# A nanobody at the surface of queuine tRNA-ribosyltransferase

The patch of queuine tRNA-ribosyltransferase covered by this nanobody is largely polar. It combines an acidic loop, the short helical stretch that follows it, and one face of a longer helix.

The target sequence is: MPQLPVEKPNHLLGIGDLPSIEQAVVLGIDTFDSSHPTRCARHGLLFSNSGNVKILQTSYKNAFEPIDAECTCIVCTKYTKAYIHHLFKAHEITGLTLATIHNLHFMVQLMNNYRQRILNGEI

The starting nanobody is: EVQLVESGGGLVQAGGSLGLSCSASGLTFDTIMMGWYRQAPGKQREFVARILNEANRAYADTVKGRFTISRDNAKNTVYLQMNSLKPEDTAVYYCSSKDRDGLAYWGQGTLVTVSS

This is the structural model for those sequences.
Amino acid sequence: MPQLPVEKPNHLLGIGDLPSIEQAVVLGIDTFDSSHPTRCARHGLLFSNSGNVKILQTSYKNAFEPIDAECTCIVCTKYTKAYIHHLFKAHEITGLTLATIHNLHFMVQLMNNYRQRILNGEI
Amino acid sequence: EVQLVESGGGLVQAGGSLGLSCSASGLTFDTIMMGWYRQAPGKQREFVARILNEANRAYADTVKGRFTISRDNAKNTVYLQMNSLKPEDTAVYYCSSKDRDGLAYWGQGTLVTVSS
């Protein structure tokens, strides 16, 4: 469970493709509510910088690439969209677990990147 | 202290090739994700390619099939081989490293100009 620095409230801007970000901003400034990324993951909605991935779509059956090319989580470094698609179609609980790991890690990376850019004066 | 130094940029005609390299110091090179980003004038910096190891590479759609990322852990160097270059590939290319927490380190950049 990552903990964010508490020196100043985090401000969540520019993540318009993730409706739960508004809820995270409303509920807590130094931490985000993990229920939205987890709920999305259970329904096969995976976060990505190039657009969210609805992993159950047939187009991903042979997509041999990570969920997100820039993500450093263990799911993006070890598994492909096609593999996760297969797990979801086969109703394997492992698919839900991997999707959840990815979505939570993606959110942490996004928050850390946003914080780094603020500290560097980029936003 | 992390230092990333790019080299290999220059002027090349469309259809040509150019190889970039990035020398890294001050980090545990063998286990860190390395990558290339680029920024054209007036545009946002965009992802080009990244590599964790030889079996784990990823590319932006706009460069797939034309660019190849590689790394030499003995030399602490990451490379970007760019083939079939187009004028839209003109940009400053930045080497990057990214830890598991998503914190990024950047080089100063090397300019690549592709003339028509």

All structures here are modeled, and every effect on binding is a prediction drawn from them, not a measurement. Residues are numbered sequentially along each chain, not by an antibody scheme. Each design is made from and compared with the working design, the best so far.

## CDR2 and its neighbors

The binder's Met33 rests on target Thr72, and its Arg50 hydrogen-bonds to the target backbone at Ala69 and Cys76. What does M33L/R50V do?

It is predicted to destabilize the complex severely, leaving no reliable binding mode. Valine cannot replace arginine's side-chain hydrogen bonds, a plausible cause, although Leu33 may contribute.

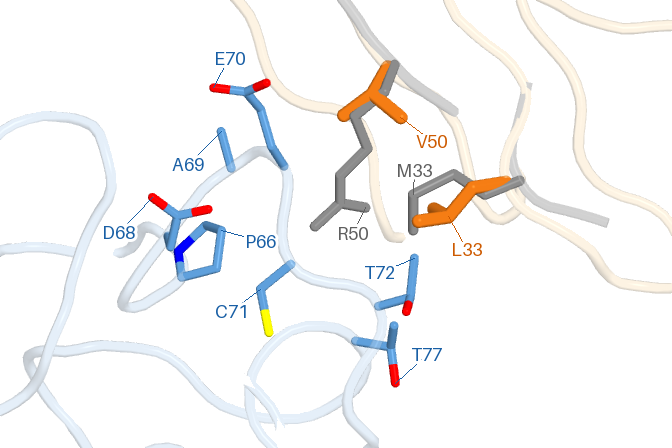
M33L/R50V overlaid on the earlier pose near target Ala69 and Thr72, with old side chains gray, new ones orange and target residues blue. These views use one predicted model apiece and draw its polar contacts as dashes; some don't hold up in repeat predictions, and the text doesn't count them.

Binder Asn56 touches target Thr77 and hydrogen-bonds to its backbone. What happens when it changes along with Arg50, in R50S/N56D?

A far weaker binder is expected, and its placement is uncertain. Serine probably cannot reach arginine's partners, while aspartate lacks asparagine's donor group. Either loss could matter.

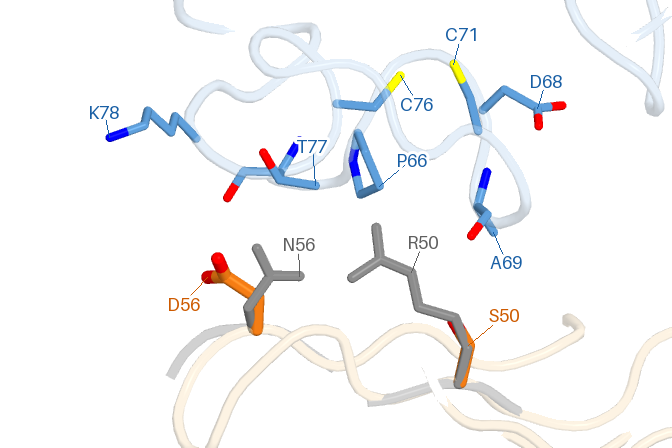
R50S/N56D overlaid on the earlier pose near target Ala69, Cys76 and Thr77.

In CDR3, Lys98 hydrogen-bonds to the backbone of target Glu70 and lies against target Thr72. How does N56D/K98Y fare, which also alters the Thr77 contact?

The pair is predicted to impair binding greatly, with no dependable structure to inspect. Both mutations make the binder more negative, which may be unfavorable beside an acidic loop.

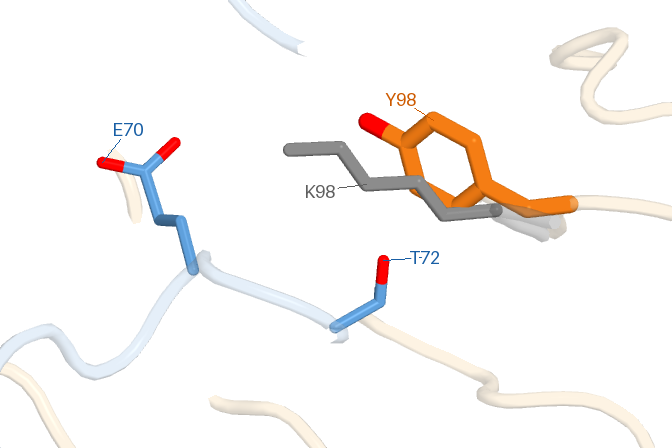
K98Y overlaid on the earlier pose beside target Glu70 and Thr72.

## CDR3 and the long helix

The binder's Leu103 sits against target Asn112 and Gln116, while its Ala58, in CDR2, grazes target Ala69. What follows from A58T/L103S?

These mutations are expected to reduce affinity sharply, and the model finds no convincing pose. Serine may cover too little of the helix, or threonine may crowd the loop.

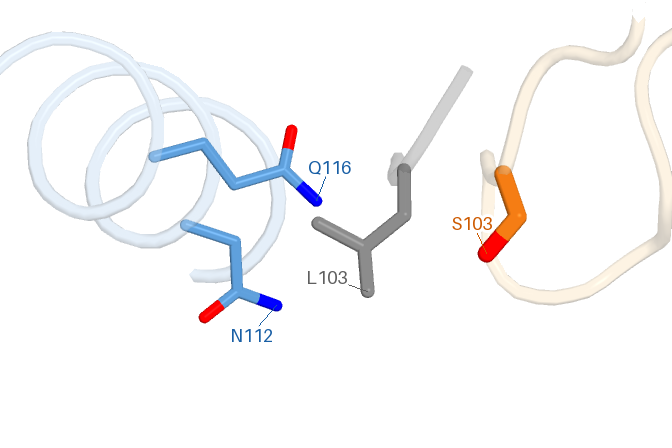
L103S beside target Asn112 and Gln116.

What if the same leucine, on target Asn112 and Gln116, changes alone through L103I?

Predicted binding is essentially unchanged, so leucine stays. Ile103 touches Asn112 but no longer Gln116, suggesting some latitude in side-chain shape.

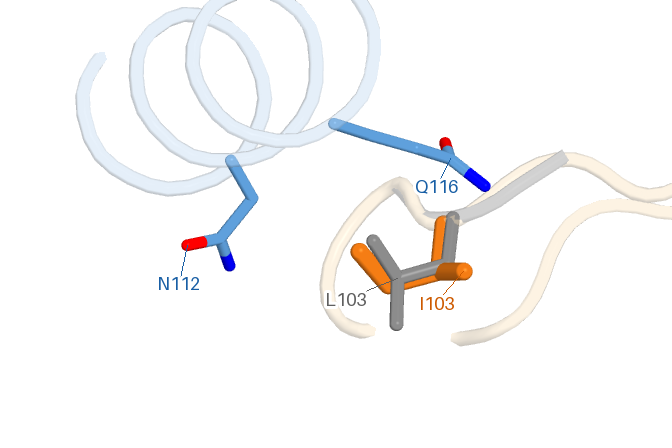
L103I beside target Asn112 and Gln116.

Binder Arg100 hydrogen-bonds through its backbone to target Thr72 and His105. How does R50Y/R100N perform, which also replaces the arginine bridging target Ala69 and Cys76?

It is expected to be a much weaker binder, without a well-defined pose. Asparagine retains the backbone groups at position 100, so suspicion falls on losing Arg50, although that change is never isolated.

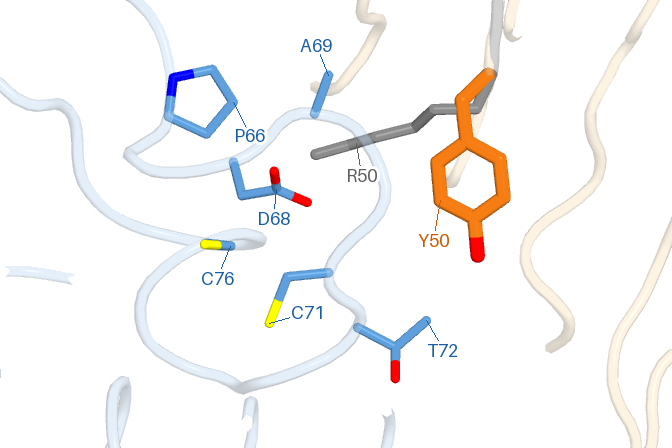
R50Y overlaid on the earlier pose near target Ala69 and Cys76.

What does R100Y do alone, at that backbone contact with target Thr72 and His105?

It is predicted to improve binding and becomes the working design. Tyr100 keeps the backbone bonds, lies against His105 and adds a hydrogen bond to it. An aromatic ring with a polar tip seems to complement histidine better than arginine does.

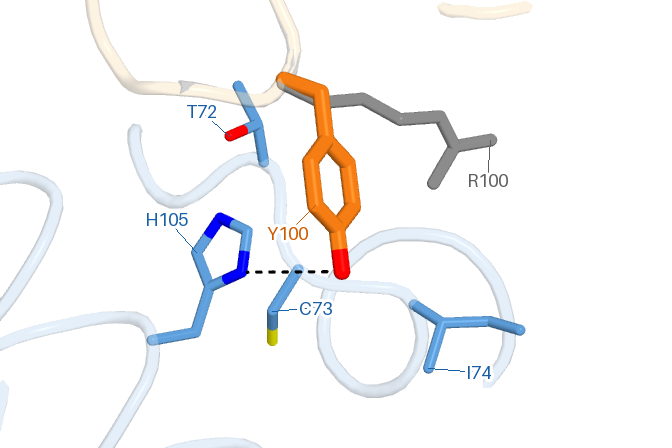
R100Y near target Thr72 and His105.

Next door, the backbone of binder Asp101 hydrogen-bonds to target Asn112. What is the effect of D101L?

The mutation is predicted to destabilize the complex greatly, and no trustworthy pose emerges. A backbone contact does not explain this; perhaps aspartate helps shape CDR3.

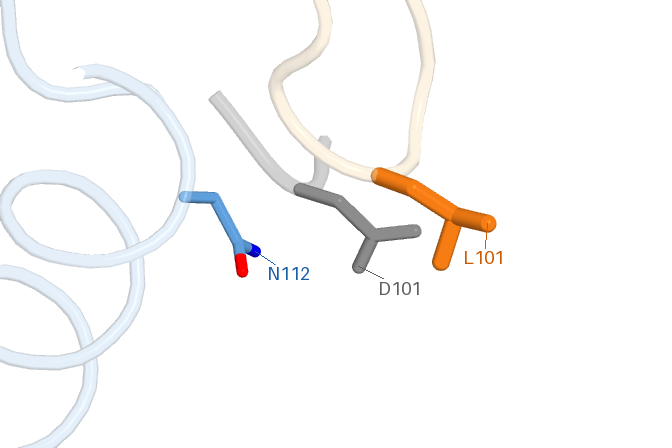
D101L overlaid on the earlier pose beside target Asn112.

The binder's Tyr100 leans on target His105, whereas its Arg57, in CDR2, has no lasting target contact. How does R57I/Y100I compare?

The pair is expected to reduce affinity. Ile100 preserves the backbone bonds and still touches His105, but tyrosine's side-chain hydrogen bond is gone. Losing the phenol ring may be responsible, though an effect of Ile57 cannot be excluded.

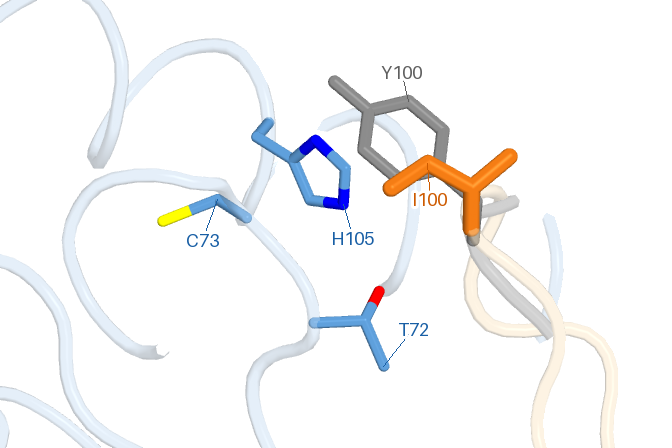
Y100I near target Thr72 and His105.

Binder Leu103 still covers target Asn112 and Gln116. What comes of L103Y?

This design is expected to be a stronger binder and is carried forward. Tyr103 retains those contacts and adds a hydrogen bond to Asn112. Its broad ring and hydroxyl probably suit this amide-rich face.

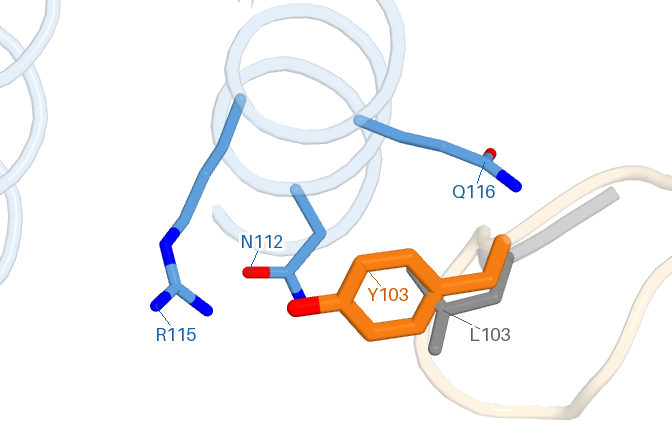
L103Y beside target Asn112, Arg115 and Gln116.

Binder Gly102 only brushes target Gln109, Asn113 and Gln116. What does G102N do?

It is predicted to impair binding severely, leaving the pose unresolved. Asparagine might disturb the CDR3 turn, but there are no reliable contacts to show why.

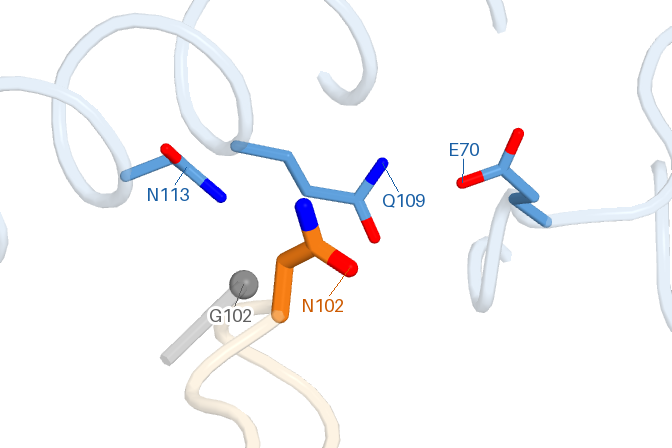
G102N near target Glu70, Gln109 and Asn113.

## The edges of the interface

In CDR1, Ile32 makes no persistent target contact, and in the working design's CDR3, Asp99 just grazes target Thr72. What about I32V/D99T?

Together they are predicted to stabilize the complex, and both are kept. Neither new residue gains a contact. Elsewhere, binder Lys98 acquires a hydrogen bond to target Gln109, while the side chains of binder Tyr100 and Tyr103 lose theirs to the helix. The benefit may be indirect, and those tyrosine bonds appear dispensable.

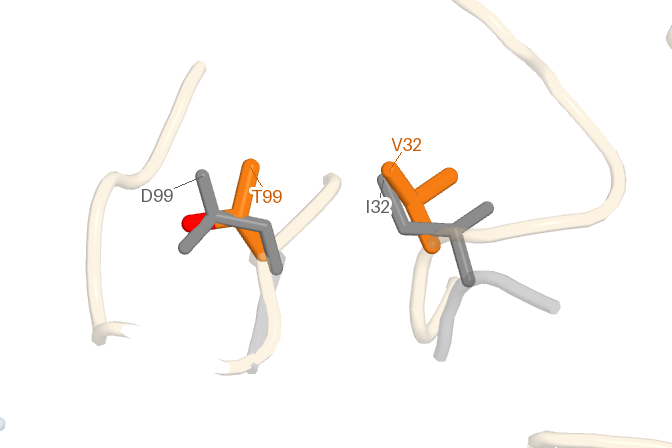
I32V/D99T, with no target residue near enough to be drawn.

CDR2's Leu52 rests on target Thr77, and CDR1's Phe29 has no regular partner on the target. How does F29P/L52I fare?

It is expected to enhance affinity and becomes the working design. Ile52 still meets Thr77, and binder Val32 now reaches target Thr72. The binder gives up Asn56's packing against Thr77, Tyr100's against Thr72, and Lys98's bond to Gln109. Proline may reshape CDR1, but neither mutation can be credited alone.

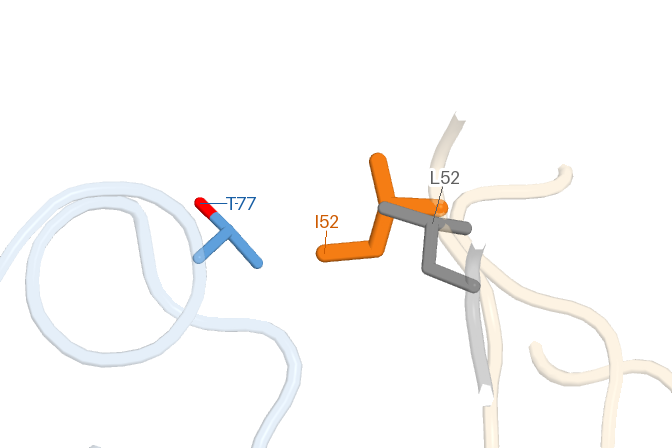
L52I beside target Thr77.

Binder Ala58 lightly touches target Ala69, while binder Tyr105, at the end of CDR3, holds no consistent contact. What results from A58R/Y105V?

A far weaker binder is expected. Arg58 lies against target Pro66, and the nanobody shifts position. Crowding at position 58 would also fit the earlier threonine design, though each carries a second mutation.

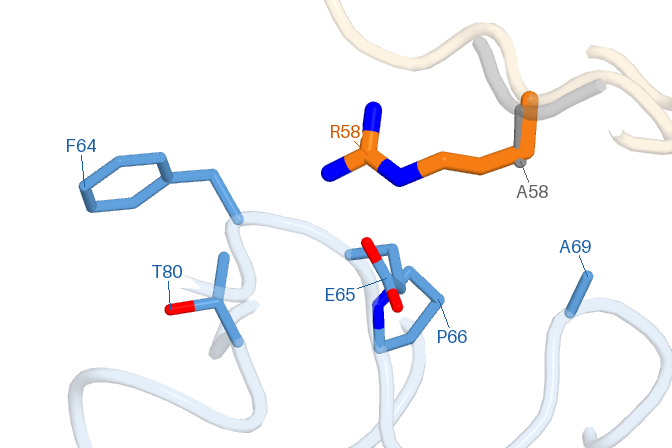
A58R near target Glu65, Pro66 and Ala69.

Binder Met33 still lies on target Thr72. What does M33Y change?

Expected affinity stays about level, and methionine remains. Tyr33 contacts target Glu70 and Thr72 and hydrogen-bonds to the Glu70 backbone, but binder Lys98 loses its own bond there. The gain and loss may cancel.

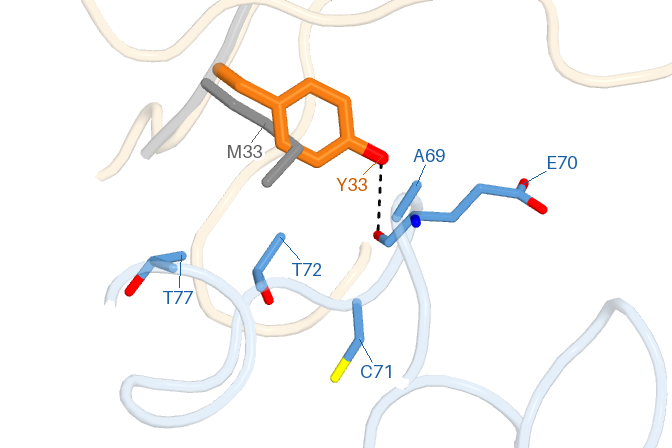
M33Y near target Glu70 and Thr72.

## The base and tip of CDR3

Binder Tyr105 has no sustained contact with the target. What happens with Y105F?

The complex is predicted to be about as stable as before, and tyrosine is retained. Phe105 is likewise disengaged, so the hydroxyl seems unimportant.

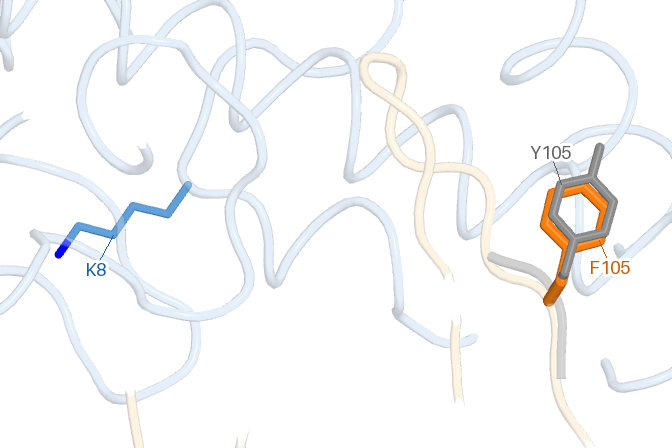
Y105F with target Lys8.

The binder's Gly102 now skims target Thr72 and Gln109, and its Asp30, in CDR1, has no stable contact. What does D30N/G102R do?

The pair is predicted to impair binding. Asn30 stays uninvolved, while Arg102 lies along target His105, Val108 and Gln109 and hydrogen-bonds to the histidine. However, binder Tyr100 loses its backbone bonds to Thr72 and His105 and its packing against His105. Arginine seems to displace more than it supplies.

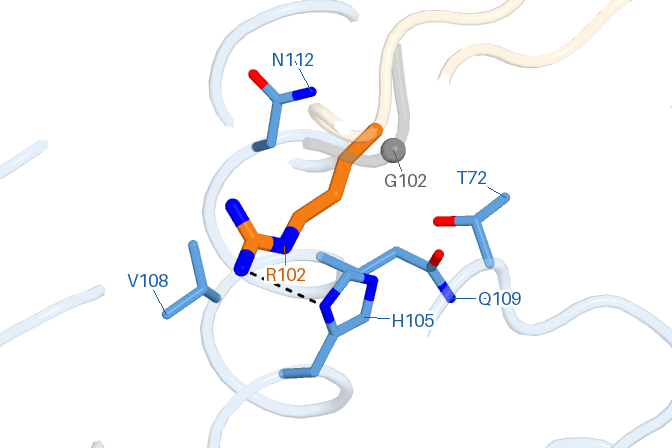
G102R near target His105, Val108 and Gln109.

With the same lightly touching glycine and unengaged aspartate replaced, how does D30N/G102Y compare?

Little change in affinity is expected, and the working design stands. Tyr102 spreads across target His105, Val108, Gln109 and Asn112, while binder Tyr100 loses the same contacts as with arginine. The ring may repay that cost, so size alone cannot explain the results at position 102.

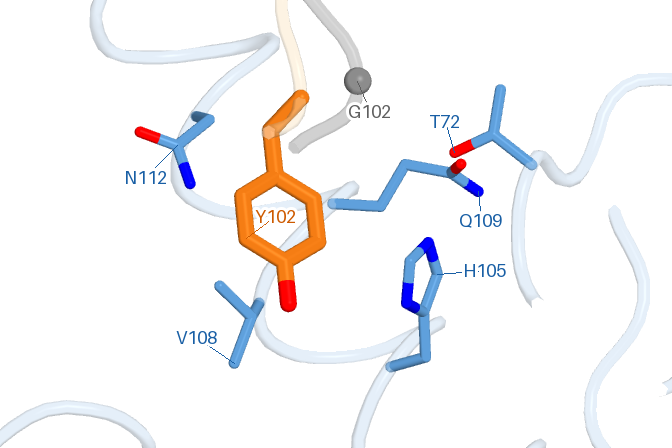
G102Y near target His105, Val108, Gln109 and Asn112.

Binder Thr99 makes only glancing contact with target Thr72. What does the reversion T99D do?

It is predicted to leave binding much the same, so threonine stays. Asp99 touches Thr72 just as lightly, and binder Tyr103 loses its packing against target Asn112. This hints that Val32 mattered more in I32V/D99T, although the background has since changed.

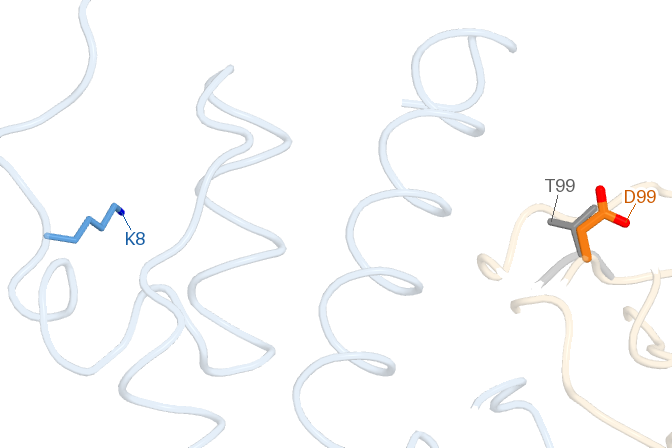
T99D with target Lys8.

## The whole interface

The best design carries F29P/I32V/L52I/D99T/R100Y/L103Y. It is expected to be a far stronger binder than the start, and its interface is modeled with confidence.

Its sequence is: EVQLVESGGGLVQAGGSLGLSCSASGLTPDTVMMGWYRQAPGKQREFVARIINEANRAYADTVKGRFTISRDNAKNTVYLQMNSLKPEDTAVYYCSSKTYDGYAYWGQGTLVTVSS

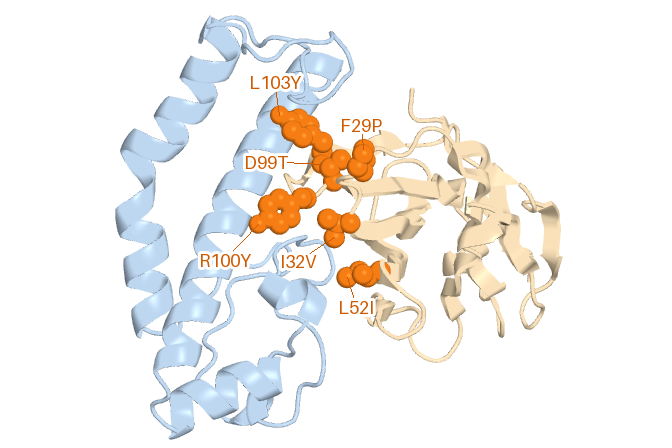
The final complex, with the target pale blue, the binder pale orange and side chains that differ from the start as orange spheres.

Around the acidic loop, the predictions favor long, positive donors that reach the target backbone: binder Arg50 for Ala69 and Cys76, and binder Lys98 for Glu70. The framework's Tyr37 and Phe47 cover target Glu70, and its Lys64 forms a salt bridge with target Glu65, although these positions are untested. Nonpolar side chains at binder positions 32, 33 and 52 meet target Thr72 and Thr77, supported by the amide of binder Asn56.

Along the long helix, the predictions favor tyrosines at binder positions 100 and 103, the first against target His105 and the second against target Asn112 and Gln116. They also favor keeping binder Asp101 and the hydrogen bonds made by the CDR3 backbone.

The models argue against leucine at binder position 101 and asparagine at 102. On evidence from paired mutations only, they also discourage arginine at 102, isoleucine at 100, serine at 103, enlarging Ala58, and replacing Arg50, Asn56 or Lys98. Added contacts bring no predicted gain here when they displace established backbone hydrogen bonds.